User: A tryptophan on a beta strand stands out in this site on ClpS, the ATP-dependent Clp protease adapter protein of Corynebacterium efficiens. What makes a nanobody suit the surface around it?

The target is: MCSSPSAPTAEPDVEMDVHTVSSENLPWLCIVWDDPVNLMSYVTYVFQTVLGYSRKRANELMMQVHTEGKAVVSSGEKDKVEGDVKKLHVAGLWATMQQAG

The starting nanobody is: EVQLVESGGGLVQAGGSLRLFCAASGFISSNDVNSWLRQAPGKRREWVALIVSGGIIHYADSVKDRFTISRDNAKNTVSLQMNSLKPEDTAIYFCARQRVTRGSTVGGGYDYWGQGTQVTVSS

Structure prediction before any mutation:
């Protein structure tokens, strides 16, 4: 499989790029998605208290969620990011995780 | 729908520095994962560095402390400053973007690639 990104006839999830990259240590990303049920000020508060951001930084991330529909709010090894996702779920936010690469 | 164009490659002596640029056009998201990868002769393509909005930055161990990735949101440009270059850094360097999507399987790969720029480090 030497050709560049010709696409794929990948299995049912055909959007996925299955070309191999040396990626064993690529970090995981925690993503928070916009949810109209939660007030903007509450989202800022959760980013401060759950993820440890300053108010300024938490507000910037909240604004990104609001304006872009999502924000990457943490990263690192899989176990760390899984923990962050669980804490965000407990706080009532919509969060997912995805490996970079 | 997204086009990525690398620039800044060239020939440099060992110990030197070079700065690569990746300009993006088309529909782009500030939440995309922006990556540099490289492919040396006879080797598989390997990841070098990534940056995501919000200041999240990671490097491969082989380039840590020598390379710096940065982003200019106003110009939709990602750059890679490469210092203390070694012959082993000789490769074609690619920029790539990966969408962050709600429905993706984990490990979704790169959605868009540039055509690459050659970096040659002479001893």
């Amino acid at each position: 499989m030497c050709s560049s990104p010709s696409a794929p006839t990948a299995e049912p999830d055909v959007e996925m790029d299955v070309h191999t990259v040396s990626s064993e240590n690529l970090p995981w990303l925690c993503i928070v998605w916009d949810d109209p049920v939660n007030l903007m000020s509450y989202v800022t508060y959760v980013f401060q208290t759950v993820l440890g951001y300053s108010r300024k930084r938490a507000n910037e991330l909240m604004m990104q969620v609001h304006t872009e529909g999502k924000a990457v709010v943490s990263s690192g090894e899989k176990d760390k990011v899984e923990g962050d996702v669980k804490k965000l779920h407990v706080a009532g936010l919509w969060a997912t995780m995805q490996q970079a690469g | 729908e997204v086009q990525l164009v690398e620039s800044g490659g060239g020939l440099v002596q060992a110990g030197g520095s070079l700065r690569l640029f990746c300009a993006a056009s088309g529909f782009i998201s500030s939440n995309d994962v922006n990556s540099w990868l490289r492919q040396a002769p006879g080797k598989r393509r390997e990841w070098v560095a990534l940056i995501v909005s919000g200041g999240i930055i990671h490097y491969a161990d082989s380039v840590k402390d020598r390379f710096t990735i940065s982003r200019d949101n106003a110009k939709n440009t990602v750059s890679l400053q490469m210092n203390s270059l070694k012959p082993e850094d000789t490769a074609i360097y690619f920029c790539a973007r990966q969408r962050v999507t709600r429905g993706s399987t984990v490990g979704g790969g790169y959605d868009y690639w540039g055509q690459g720029t050659q970096v040659t480090v002479s001893s």

Reply: We can compare each design with its parent, the best design so far. All structures and binding outcomes here are computed, with no experiment behind them. Mutations are always in the binder, and numbering runs sequentially along each chain, not by an antibody scheme.

User: Does S53I, in CDR2, weaken binding?

Reply: No, predicted binding looks unaffected. Serine hydrogen-bonds to target Q64, whereas isoleucine only grazes it, so that bond seems dispensable. The parent stays.

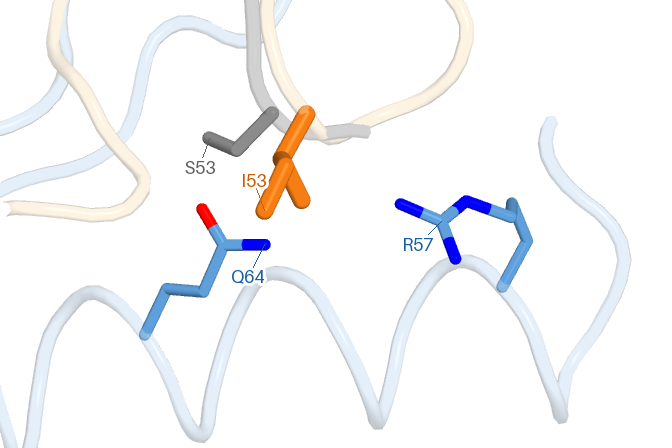
S53I is shown near target R57 and Q64, with the old side chain gray, the new one orange and target residues blue. These views use one predicted model apiece and draw its polar contacts as dashes; the description keeps to bonds found in a majority of the models.

User: Could V100I, in CDR3, cost the binder some of its grip?

Reply: No, the predicted grip tightens, and this design becomes the parent. Both side chains rest against target I31, W33 and K70, but isoleucine's extra carbon may fill this largely nonpolar patch better. Binder D32 also gains a salt bridge to target K70, while binder N31 lets go of that lysine.

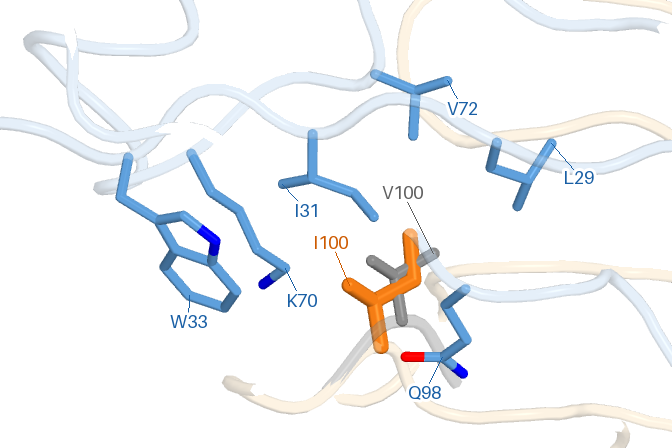
V100I is shown with target I31, W33 and K70.

User: What's the effect of L50Y, in CDR2?

Reply: Negative, and strongly so in the prediction. Leucine lies against target P27, but with tyrosine no reliable binding arrangement emerges. The larger ring may not fit. Binder L50 stays.

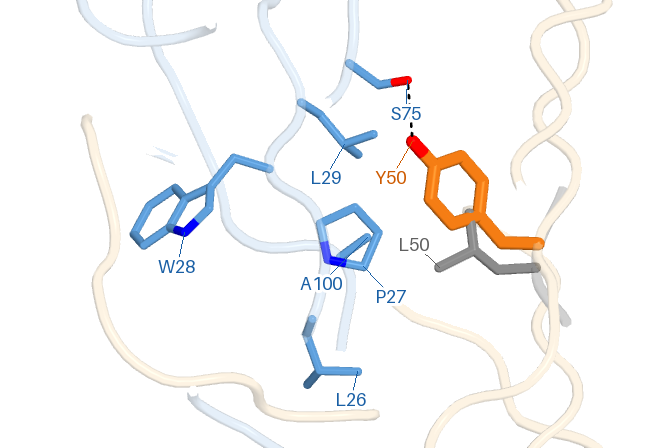
L50Y is shown with target P27, L29 and A100.

User: Does G109E, in CDR3, weaken binding?

Reply: No, computed binding is about the same, so the parent is kept. Glycine's backbone hydrogen bond to target G101 disappears, and glutamate finds no lasting partner. That bond appears to matter little.

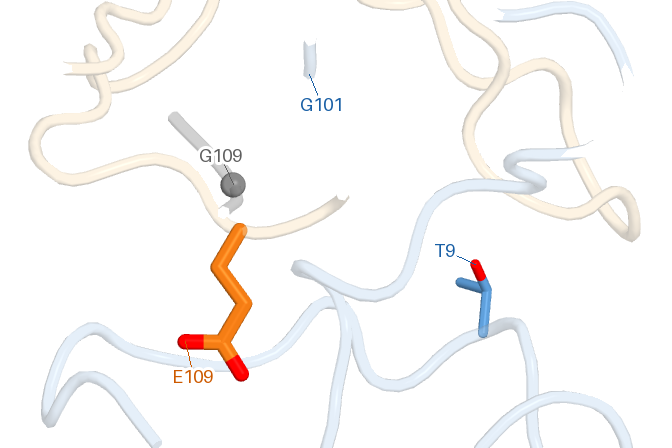
G109E is shown with target T9 and G101.

User: Could V52W, in CDR2, loosen the grip?

Reply: Yes, the predicted grip loosens greatly. Valine nestles against target L29 and V72, while the tryptophan design cannot be placed with confidence. The space probably suits a compact side chain, and valine remains.

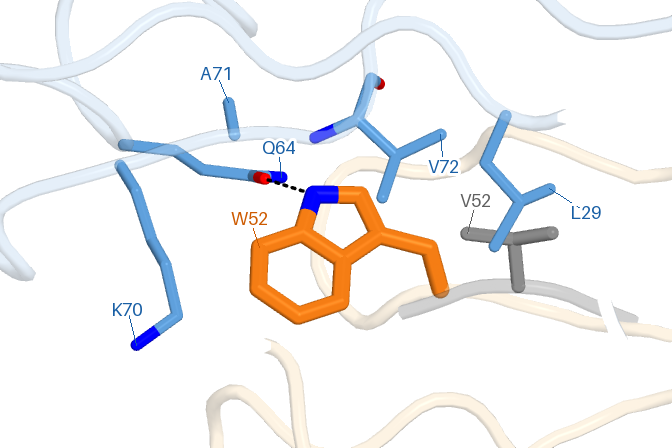
V52W is shown with target L29, K70 and V72.

User: What does H58L in CDR2 do to binding?

Reply: Neutral, by prediction. Histidine touches target P27 and S75 and hydrogen-bonds to the serine. Leucine keeps only the proline contact, and the binder shifts, apparently at little cost. The parent is unchanged.

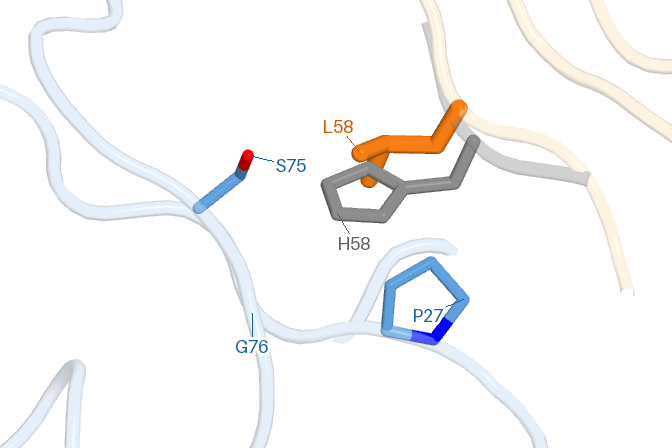
H58L is shown with target P27, S75 and G76.

User: Do S53D and I56M together, both in CDR2, weaken binding?

Reply: No, they greatly strengthen predicted binding, and both join V100I in the parent. Isoleucine touches only target V72, whereas the longer, flexible methionine lies along target V72, V73 and S74. Aspartate keeps the hydrogen bond to target Q64, though it sits near the like charge of target E68. Wider coverage of the strand is a plausible reason for the gain, but neither mutation is tested alone.

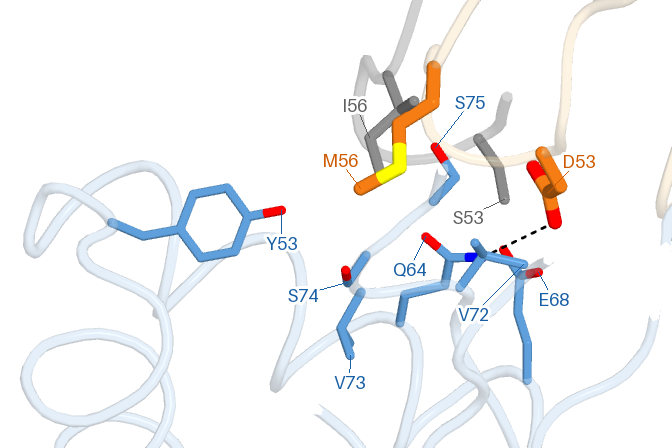
S53D and I56M are shown with target Q64, E68, V72, V73 and S74.

User: Could G103R with Y110V, both in CDR3, cost some grip?

Reply: Yes, a great deal in the model, so neither is kept. Glycine skims target T96, and arginine finds no stable contact. Tyrosine leans on target G101, which the shorter valine hardly reaches. Backbone hydrogen bonds to target Q98 and G101 also go, though binder S104 gains a bond to the former. Losing the ring may matter, but the two effects cannot be separated.

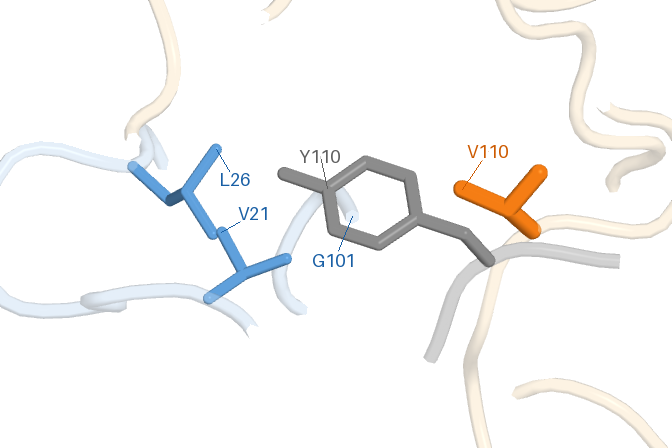
Y110V is shown with target V21, L26 and G101.

User: What's the effect of V52Y with M56S?

Reply: Negative, by a large predicted margin, so the parent stands. Valine and methionine together cover target L29, V72, V73 and S74, while the new design settles into no dependable position. Tyrosine may crowd its space, as tryptophan seems to, and serine may be too short to span the strand. Either could be responsible.

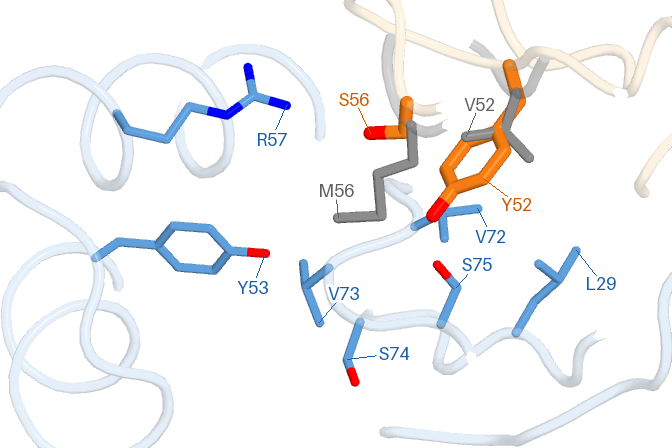
V52Y and M56S are overlaid on the parent's pose, with target L29, V72, V73 and S74.

User: Does L50F weaken binding?

Reply: Yes, predicted binding falls sharply. Phenylalanine keeps leucine's contact with target P27 and adds target L29 and A100, so the contacts don't explain the loss. Taken with L50Y, it suggests that aromatic rings suit this position poorly. Leucine stays.

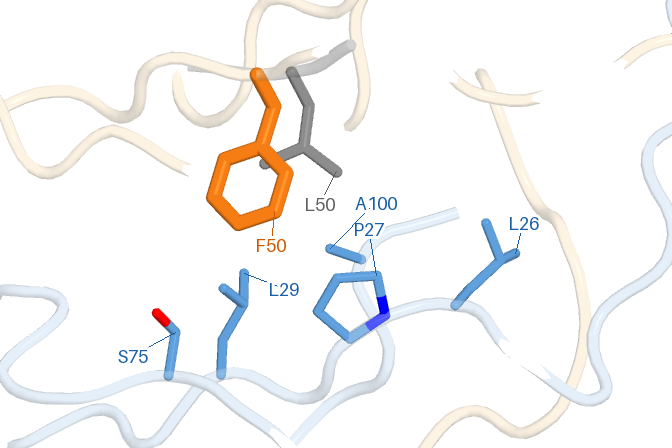
L50F is shown with target P27, L29 and A100.

User: Could H58F cost the binder some of its grip?

Reply: Yes, the modelled grip becomes much looser, and histidine is kept. Phenylalanine still touches target P27 and S75 and reaches target H19, but it cannot make histidine's hydrogen bond. The binder shifts, taking its L50 off target P27 and breaking its salt bridge to target K70. Since leucine gives up the same hydrogen bond harmlessly, the bulkier ring is the likelier cause.

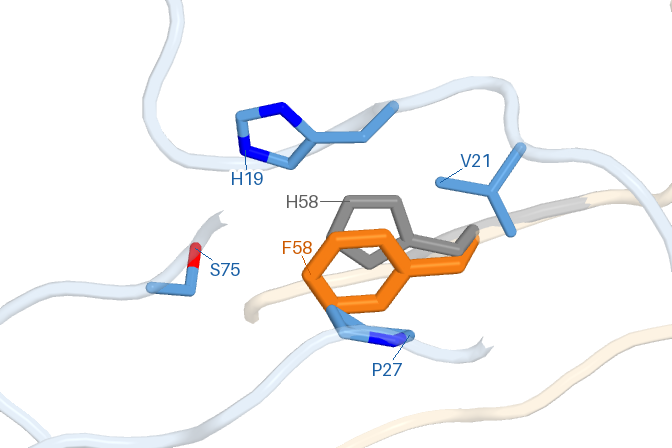
H58F is shown with target H19, P27 and S75, the parent overlaid on the new pose.

User: What's the effect of V33P in CDR1 with Y110F?

Reply: Neutral, as computed, so neither is adopted. Proline only brushes target L29, just as valine does. Phenylalanine preserves tyrosine's contact with target G101, which suggests that the hydroxyl is unnecessary.

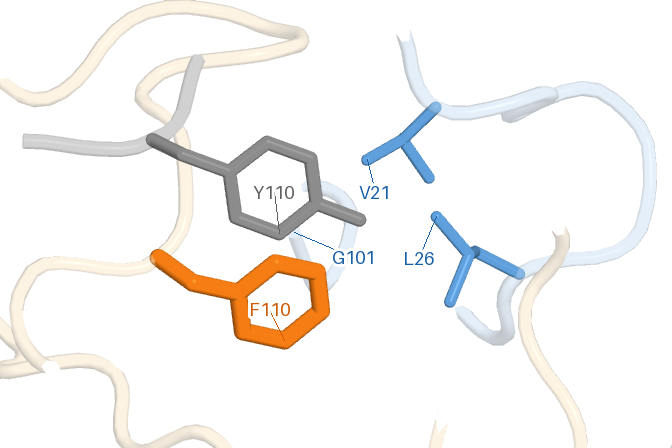
Y110F is shown with target V21, L26 and G101.

User: Do G109H and Y110L weaken binding?

Reply: Yes, severely in the prediction, and both are dropped. Histidine loses glycine's backbone bond to target G101 and merely grazes target H19. Leucine still meets target G101, as tyrosine does. G109E loses the same bond without harm, so suspicion falls on histidine's ring or the missing aromatic at 110, but the contacts don't settle it.

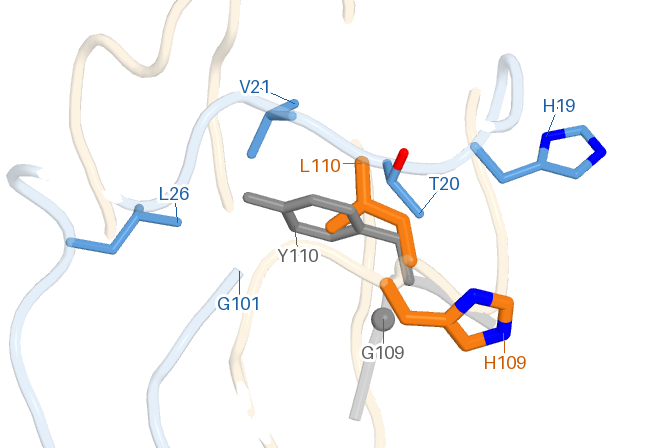
G109H and Y110L are shown with target H19, V21, L26 and G101.

User: Could I100V, restoring the starting residue, loosen the grip?

Reply: Yes, the predicted grip is far weaker, so isoleucine stays. Valine holds on to target I31 and K70 but here no longer reaches target W33. The salt bridge from binder D32 to target K70 also goes, as binder N31 returns to that lysine. Isoleucine thus outperforms valine in two different backgrounds, probably by filling the patch more fully.

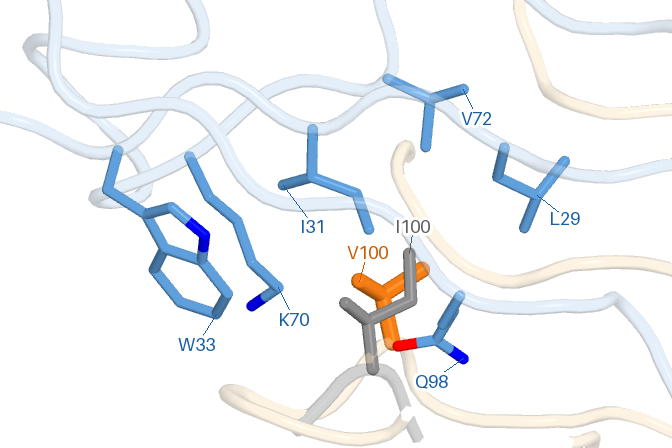
I100V is shown with target I31, W33 and K70.

User: What's the effect of L50Q with I100P?

Reply: Negative, with a large predicted loss, so the parent is retained. Polar glutamine only skims target P27, where leucine sits firmly. Proline keeps isoleucine's contacts with target I31 and K70 but loses target W33, and the binder shifts. Both mutations may thin the nonpolar packing, and proline may constrain the loop, but their shares are unknown.

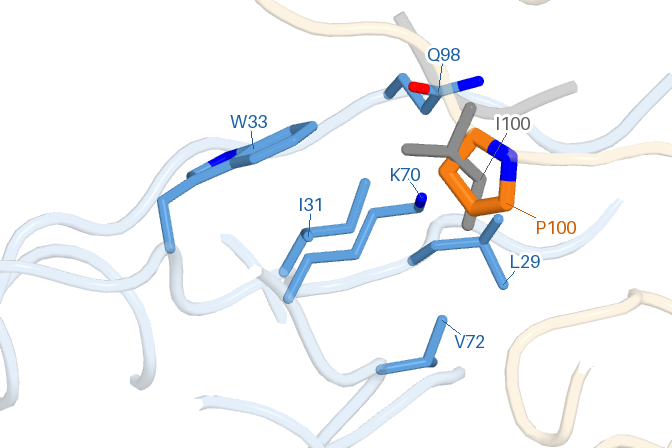
I100P is shown with target I31, W33 and K70.

User: Does G55D, in CDR2, weaken binding?

Reply: No, it strengthens predicted binding, and this design becomes the parent. Glycine has no lasting partner, whereas aspartate forms a salt bridge with R57 on the target's helix. That charge pairing is a likely source of the gain, although the binder also shifts: its S29 and N31 now hydrogen-bond to target E68, its D53 escapes that like charge, and its D32 gives up the bridge to target K70.

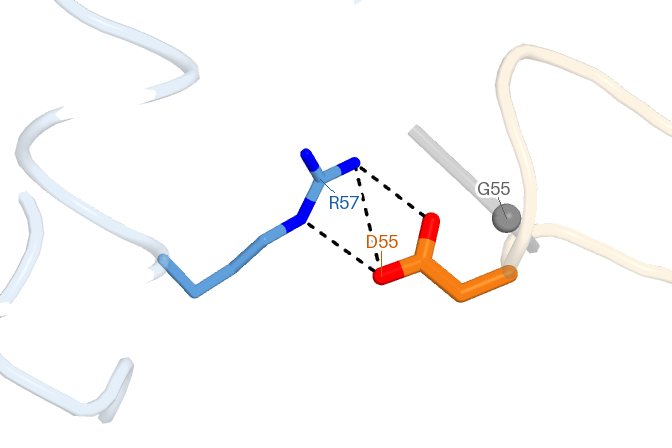
G55D is shown with target R57, the parent overlaid on the new pose.

User: Could D53E with I100L cost some grip?

Reply: Yes, the computed grip loosens, and neither is kept. In this parent, binder D53 bridges to target R57 and hydrogen-bonds to target Q64, and glutamate preserves both links. Leucine keeps isoleucine's contacts with target I31 and K70 but trades target W33 for V72. Losing the tryptophan fits the pattern of I100V and I100P, though the longer glutamate may also contribute.

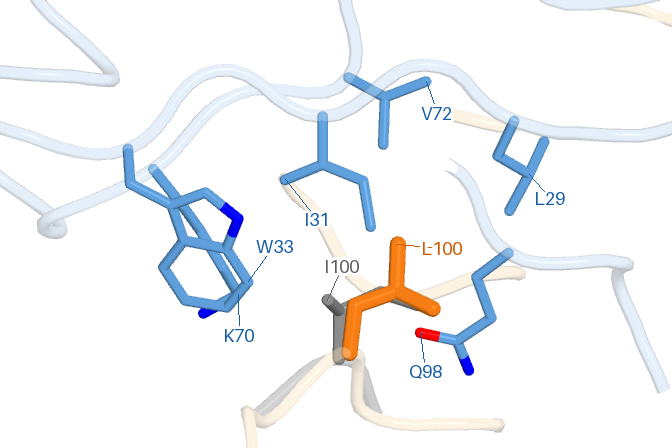
I100L is shown with target I31, W33, K70 and V72.

User: Which design comes out best overall?

Reply: The one carrying S53D, G55D, I56M and V100I. It is predicted to bind far better than the starting nanobody, and its interface is modelled with confidence.

Its sequence is: EVQLVESGGGLVQAGGSLRLFCAASGFISSNDVNSWLRQAPGKRREWVALIVDGDMIHYADSVKDRFTISRDNAKNTVSLQMNSLKPEDTAIYFCARQRITRGSTVGGGYDYWGQGTQVTVSS

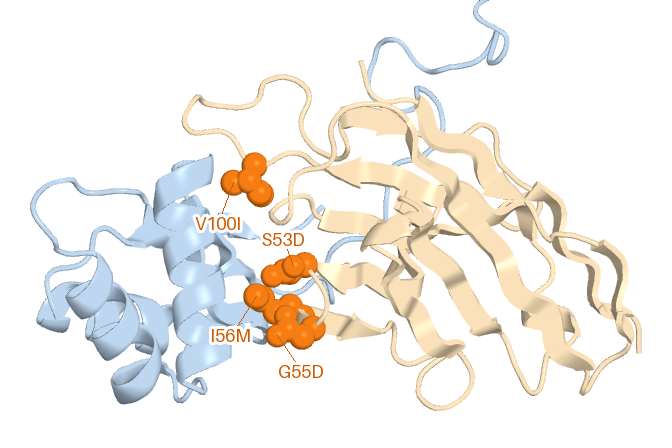
The whole final complex is shown with the target pale blue, the binder pale orange and the side chains that differ from the start as orange spheres.

User: So what does this target want from a binder?

Reply: The predictions favor nonpolar side chains of closely matched size along the strands. The clearest case is isoleucine at binder position 100, against target I31, W33 and K70. Binder L50 suits target P27, and a compact V52 suits target V72. Binder M56 spans target V72 to S74, though its gain is seen only together with S53D.

Toward the helix, they favor negative charge, with aspartates at binder positions 53 and 55 pairing with target R57. Binder position 58 accepts histidine or leucine, and position 110 seems to prefer an aromatic ring against target G101, although that evidence comes only from paired mutations.

They argue against aromatic rings at binder positions 50 and 52, phenylalanine at 58, and replacements at 100 that lose touch with target W33.